Redesigning a nanobody against a bacterial carrier domain, one variant at a time

The target was a carrier domain-containing protein from Streptosporangiaceae, and the sequence used may be one domain of it: MTTTTTSGLRMRLAELASAASEQEVGVDEILAAPDSLSALGVTSLALLRLLDAVESEFQVYVDLEENPSLMDNIDDLAAYITESSPEPV
The binder was a nanobody of 114 residues, numbered straight along the chain rather than by an antibody scheme: QVQLVETGGGLVQPGGSLRLSCTASGFTIDGKIATWYRQAPGKQRELVAVIDPDGVTTNYTDSVRGRFTISRDNTKNMVYLQMNSLKPEDTAVYYCNVLRLRSWGQGTQVTVSS

Carrier domains typically ferry chemical intermediates between enzymes. The site had two parts. One was a helical surface with Leu45, Leu48 and Leu51 beside the acids Asp52 and Glu55. The other was a loop running from Tyr61 through Asp63 and Leu64 to Glu65 and Glu66. It was therefore a greasy patch edged with negative charge.

In the starting model, the binder's Ile33, Leu47 and Val50 sat against the target's leucines, and its Asp52 hydrogen-bonded to the target's Ser44. From CDR3, Arg100 lay across Leu48, Leu51 and Leu64 and paired its charge with the target's Asp52 and Glu55, while Arg102 rested on Tyr61. All of this is computed: the structures are models, and each change in binding reflects how a structure prediction model rated that variant's interface, not a laboratory measurement. The baseline is the best design so far, and every variant was built from it.

Variant 1. The first replacement was R102W, near the end of CDR3. The old Arg102 lay against the target's Tyr61. In silico, the variant came out about level with the baseline, so the starting design was kept. Trp102 rested on the same tyrosine. A likely reason is that an aromatic ring can cover Tyr61 about as well as arginine's long chain, and Arg102 had no charge pairing to lose in this model.

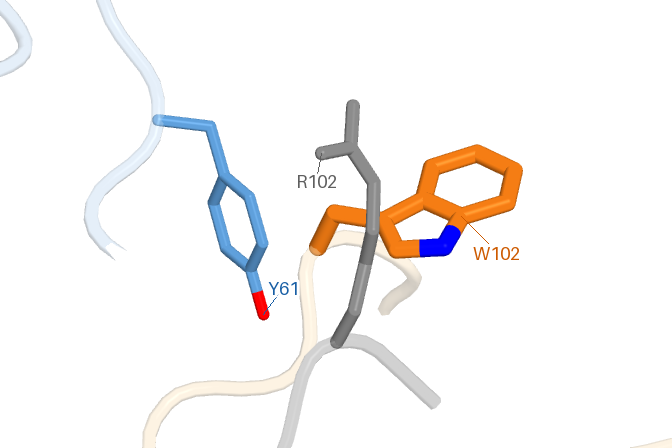
Close-up of R102W beside the target's Tyr61, with the old side chain in gray, the new one in orange and the target residue in blue. Each close-up shows one of several predicted models, with close polar atoms joined by dashes; the text counts only contacts that most of the models share.

Variant 2. Two replacements came together: N59G, at the end of CDR2, and L101F, in CDR3. Asn59 had touched Thr43 and Leu45, and Leu101 had made only a slight contact with Tyr61. This variant was predicted to bind better and became the baseline. Gly59 kept just a trace of contact with Leu45. Phe101 lay on Glu65, and its backbone hydrogen-bonded to Tyr61. Elsewhere, Leu99 gained a backbone-to-backbone hydrogen bond with Leu64, and Trp104 gained a hydrogen bond to Tyr61. The gains gathered around CDR3, which may point to L101F, but the pair was never separated.

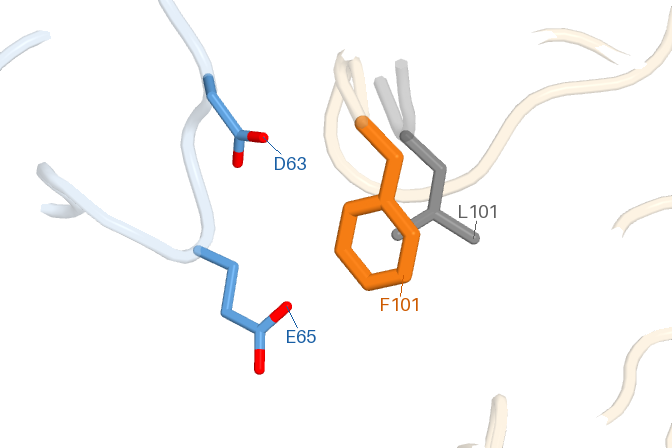
Close-up of L101F with the target's Asp63 and Glu65.

Variant 3. Next came G31D and I33F, both in CDR1. Gly31 had no steady contact with the target, while Ile33 sat against Met71. The variant underperformed the baseline in silico and was dropped. Phe33 still covered Met71, and Asp31 touched nothing steadily. What disappeared was in CDR3: the Leu99 backbone bond with Leu64, and two hydrogen bonds from Arg100, to Tyr61 and to the backbone of Val62. Phenylalanine's extra bulk may have shifted the neighboring loop, though Asp31 could equally have contributed.

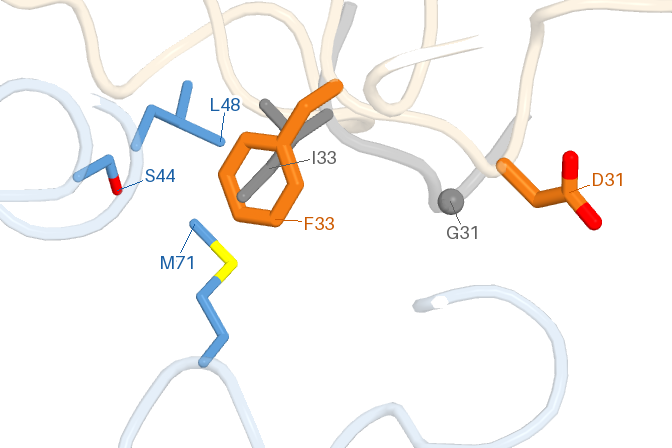
Close-up of I33F and G31D with the target's Ser44, Leu48 and Met71.

Variant 4. Two CDR3 arginines were replaced at once, R100Y and R102Y. In the baseline, Arg100 covered Leu48, Leu51 and Tyr61, paired with Asp52 and Glu55, and hydrogen-bonded to Tyr61 and Val62. Arg102 lay on Tyr61, paired with Glu66, and hydrogen-bonded to Asp63 through its backbone. The variant was predicted to bind far worse, and the baseline stood. The model no longer placed the binder with confidence, so there were no new contacts to read. Tyrosine is neutral at ordinary pH, so losing two positive charges opposite several acids is a reasonable suspect.

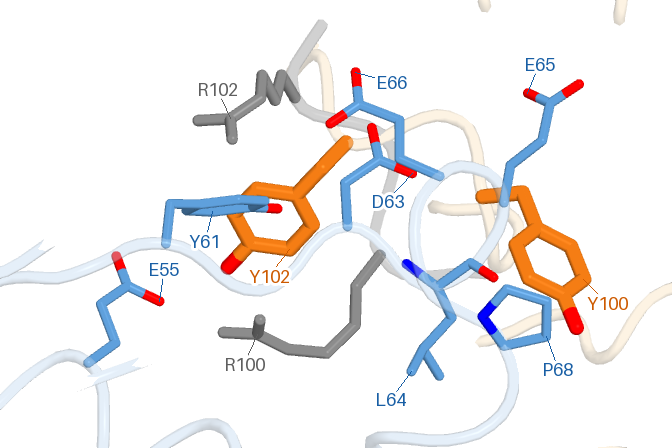
Close-up of R100Y and R102Y, laid onto the earlier design's pose, with target residues including Glu55, Tyr61, Asp63 and Glu66.

Variant 5. This one paired V50Q, in CDR2, with R102F, in CDR3. Val50 had nestled against Leu45 and Leu48; Arg102 held Tyr61, Asp63 and Glu66 as before. In silico it fell far short of the baseline, which was retained. Again no trustworthy placement emerged. Glutamine puts a polar group against leucines, and phenylalanine gives up a charge near Glu66; either change, or both, could have done the damage.

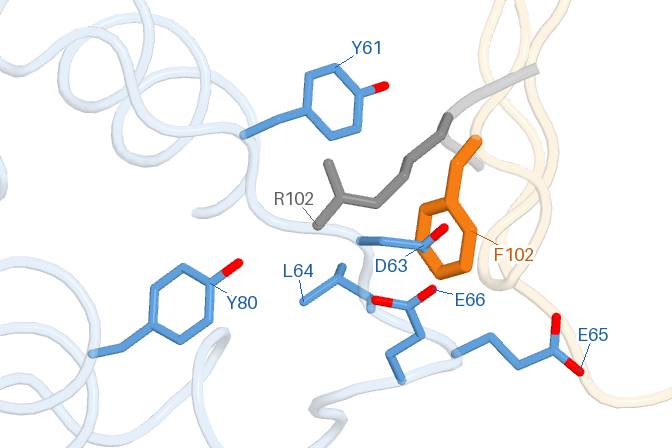
Close-up of R102F, laid onto the earlier design's pose, with target residues including Tyr61, Asp63, Glu65 and Glu66.

Variant 6. The same two arginines were changed again, this time as R100M and R102D. The contacts at stake were those of variant 4: the leucines, Tyr61 and the acids Asp52 and Glu55 for Arg100, and Tyr61, Asp63 and Glu66 for Arg102. The predicted binding was far worse, and the baseline did not move. The model could not settle on a docked arrangement. Methionine is greasy but uncharged, and aspartate would bring a negative charge towards Glu66, so lost attraction and added repulsion probably both mattered.

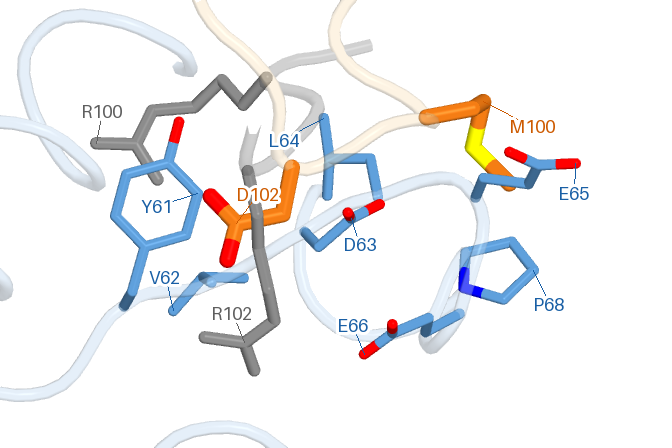
Close-up of R100M and R102D, laid onto the earlier design's pose, with target residues including Tyr61, Asp63, Glu65 and Glu66.

Variant 7. The replacements were D52N, in CDR2, and F101W, in CDR3. The binder's Asp52 had hydrogen-bonded to Ser44, while Phe101 lay on Glu65 with its backbone bonded to Tyr61. This variant greatly underperformed in silico and was not carried forward. Its placement was too uncertain to show what Asn52 or Trp101 did. Asparagine can still hydrogen-bond and tryptophan is still aromatic, so the contacts alone do not explain so large a drop.

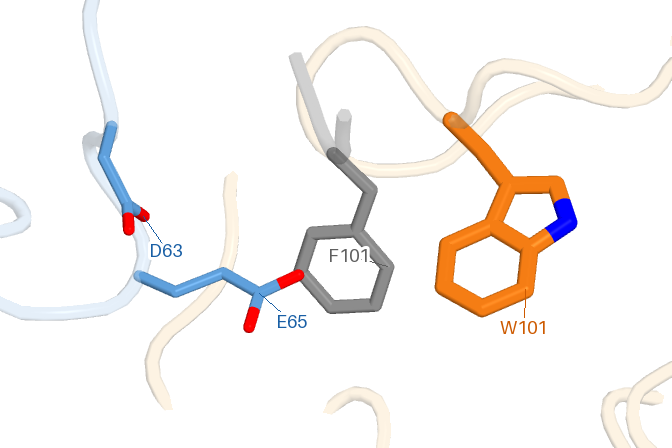
Close-up of F101W with the target's Asp63 and Glu65.

Variant 8. Here G59K, in CDR2, was combined with R100F, in CDR3. Gly59 had only grazed Leu45, whereas Arg100 was the busiest residue in the interface, with its leucines, its two acids and its hydrogen bonds. The outcome was a far worse predicted binder, and the baseline held. No reliable pose was left to inspect. Phenylalanine can cover leucines but cannot pair with Asp52 or Glu55, which may account for much of the loss; the share owed to Lys59 is unknown.

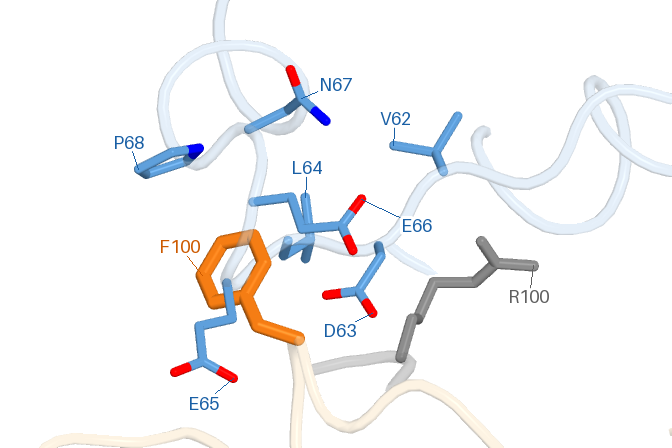
Close-up of R100F, laid onto the earlier design's pose, with target residues including Val62, Asp63, Leu64 and Glu65.

Variant 9. T35Y, in CDR1, was made together with G59A, in CDR2. Both old residues had light contacts, Thr35 with Leu48 and Gly59 with Leu45. Against the baseline, the variant was predicted to bind far worse, and it was set aside. The model lost confidence in the complex altogether. Tyrosine is much larger than threonine, so crowding near Leu48 is plausible, but Ala59 was changed too and cannot be cleared.

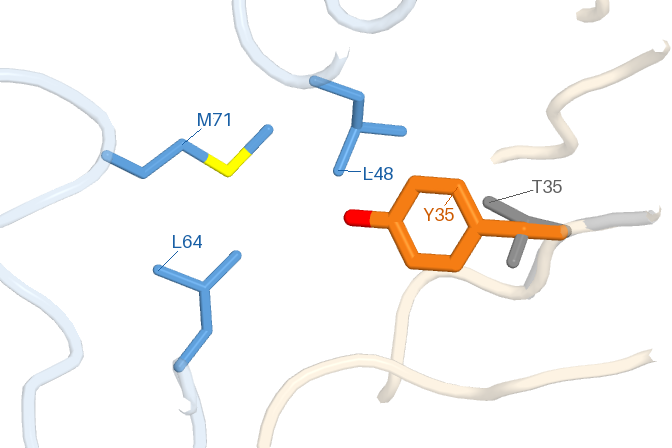
Close-up of T35Y, laid onto the earlier design's pose, with the target's Leu48, Leu64 and Met71.

Variant 10. A single replacement followed, N97L, at the start of CDR3. Asn97 had made only a faint contact with Tyr61. Even so, the variant did far worse than the baseline in silico, and the baseline was kept. No dependable pose came back. So slight a contact does not explain so large a loss. Swapping a polar residue for a greasy one may have disturbed the binder's own loop, but that is a guess.

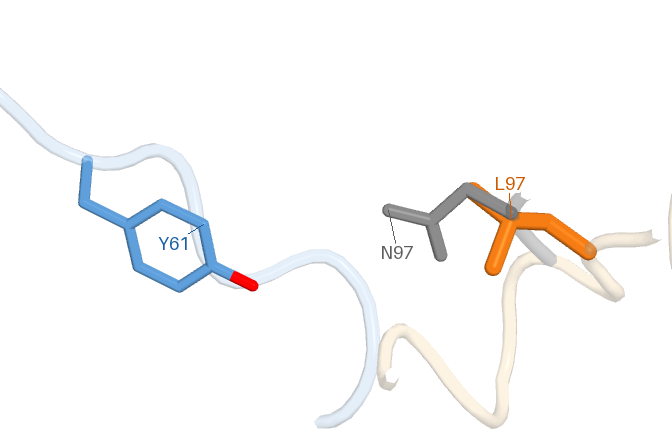
Close-up of N97L with the target's Tyr61.

Variant 11. L99G, also alone, removed a CDR3 side chain. Leu99 had covered Leu64 and Glu65 and shared a backbone-to-backbone hydrogen bond with Leu64. The variant was predicted to bind worse, and the baseline remained. Gly99 had no steady contact. Lys32 now touched Glu65 and Arg100 touched Leu64, but Phe101 lost Glu65 and Trp104 lost its hydrogen bond to Tyr61. Glycine has no side chain to cover Leu64, which probably explains part of the loss.

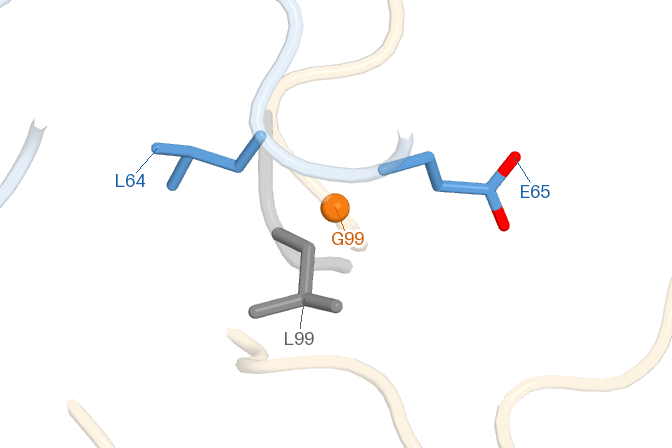
Close-up of L99G with the target's Leu64 and Glu65.

Variant 12. The next pair was V56I, in CDR2, and F101R, in CDR3. Val56 had no steady contact with the target; Phe101 lay on Glu65, with its backbone bonded to Tyr61. This variant outperformed the baseline in silico and replaced it. Arg101 kept both of those contacts and added a salt bridge with Glu65, and Lys32 formed one with the same acid. Ile56 still touched nothing. Placing positive charge beside a glutamate is the likely benefit, although V56I was not tested separately.

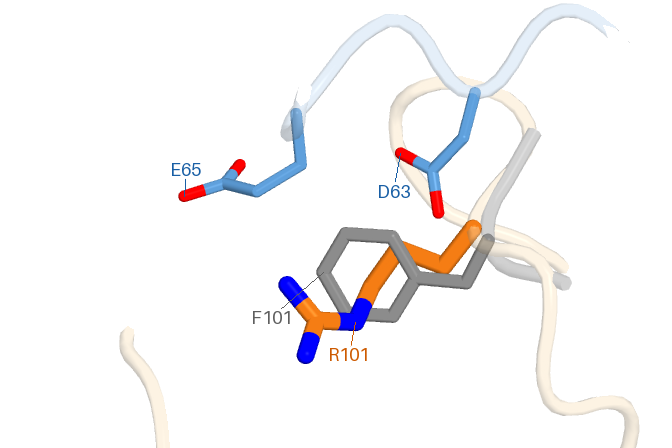
Close-up of F101R with the target's Asp63 and Glu65.

Variant 13. I33S, in CDR1, was joined to R102Y, in CDR3. Ile33 had rested on Met71, and Arg102 had its contacts with Tyr61, Asp63 and Glu66. The pair was predicted to bind far worse than the new baseline, which stayed in place. The docked pose could not be trusted. Serine is small and polar where isoleucine had met a greasy methionine, and tyrosine lacks arginine's charge, so both are candidates and neither is isolated.

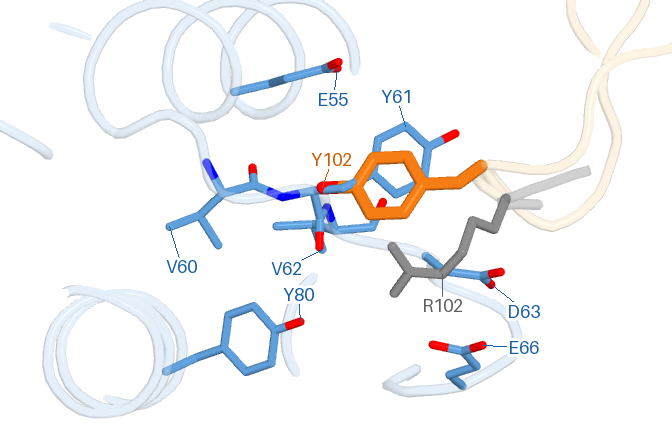
Close-up of R102Y, laid onto the earlier design's pose, with target residues including Glu55, Tyr61, Asp63 and Glu66.

Variant 14. V50I was a small, single replacement in CDR2. Val50 sat against Ser44, Leu45 and Leu48. In silico the variant underperformed, and the baseline was unchanged. Ile50 touched the same three residues, so the contact record does not explain the drop. The extra carbon may simply have been a tight fit.

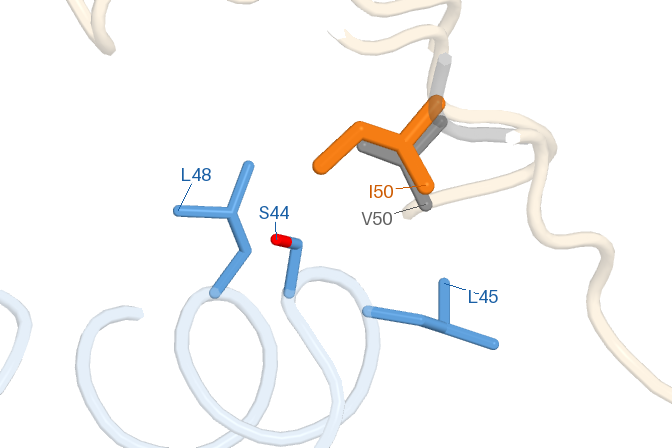
Close-up of V50I with the target's Ser44, Leu45 and Leu48.

Variant 15. R100I tested the central CDR3 arginine by itself. Arg100 still covered Leu48, Leu51 and Tyr61, paired with Asp52 and Glu55, and hydrogen-bonded to Tyr61 and Val62. Predicted binding became far worse, and the baseline survived. Ile100 had no steady contact with the target. The Lys32 salt bridge with Glu65 went too, as did Leu99's contacts with Leu64 and Glu65. Isoleucine is greasy but has no charge to offer the two acids, which is the probable cause.

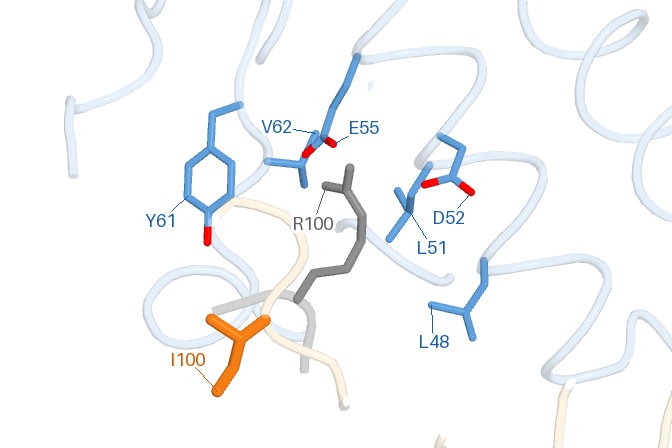
Close-up of R100I with target residues including Leu48, Leu51, Asp52, Glu55 and Tyr61.

Variant 16. The last replacement was T28S, in CDR1, where Thr28 had no steady contact with the target. The variant was predicted to bind better than the baseline and took its place. Ser28 also touched nothing, but Thr35 now rested on Leu48. The two residues are chemically alike, and the contacts give no clear reason for the gain beyond that small addition.

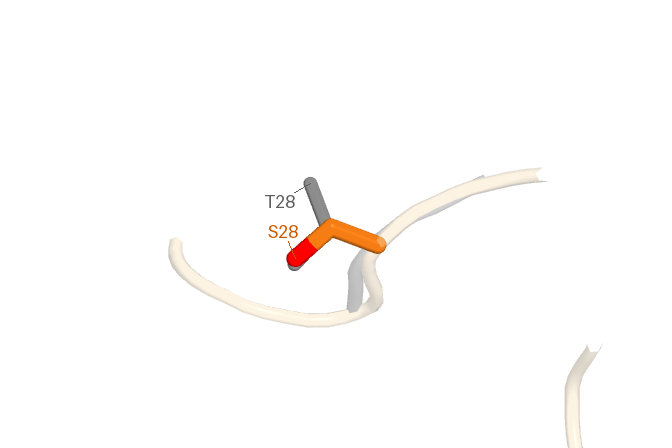
Close-up of T28S, where no target residue is close enough to be drawn.

That variant was the overall best. It carried T28S, V56I, N59G and, at position 101, arginine in place of the original leucine, and it was predicted to bind far better than the starting design: QVQLVETGGGLVQPGGSLRLSCTASGFSIDGKIATWYRQAPGKQRELVAVIDPDGITTGYTDSVRGRFTISRDNTKNMVYLQMNSLKPEDTAVYYCNVLRRRSWGQGTQVTVSS

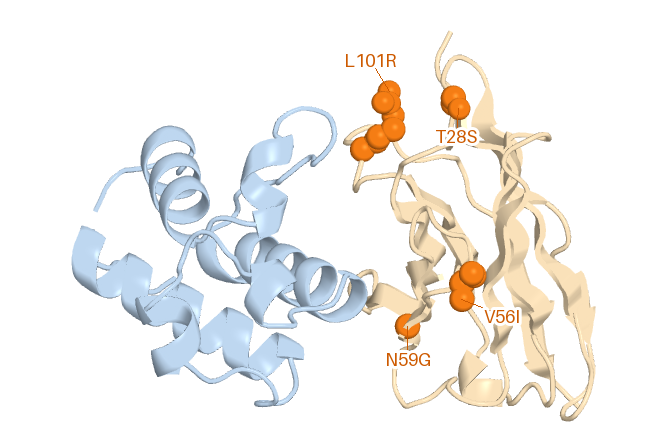
The whole final complex, with the target in pale blue, the binder in pale orange and the side chains that differ from the start as orange spheres.

What this target wants, as far as the predictions favor anything, is positive charge on a greasy footing. Arg100 is the clearest case. Isoleucine alone was far worse there, and tyrosine, methionine and phenylalanine failed in combinations, so a long, charged side chain that reaches Asp52 and Glu55 while covering the leucines is favored. At 101, arginine beside Glu65 appeared in the best design, with V56I alongside. At 102, arginine is the safer choice near Glu66, but the evidence is softer: tryptophan was level in the starting design, and the later losses always came with a second replacement.

The greasy contacts call for restraint. Valine is favored at 50, where even isoleucine was worse. Leucine at 99 is favored over glycine. Isoleucine at 33 is the safer choice against Met71, though its alternatives were never tested alone. Asn97 is best left alone, for reasons the contacts do not show. Glycine at 59, threonine at 35 and aspartate at 52 belong to the best design, but their alternatives were tried only in pairs. The things to avoid are trading away Arg100's charge, bringing negative charge towards the acidic loop, and assuming that a residue with little contact is free to change.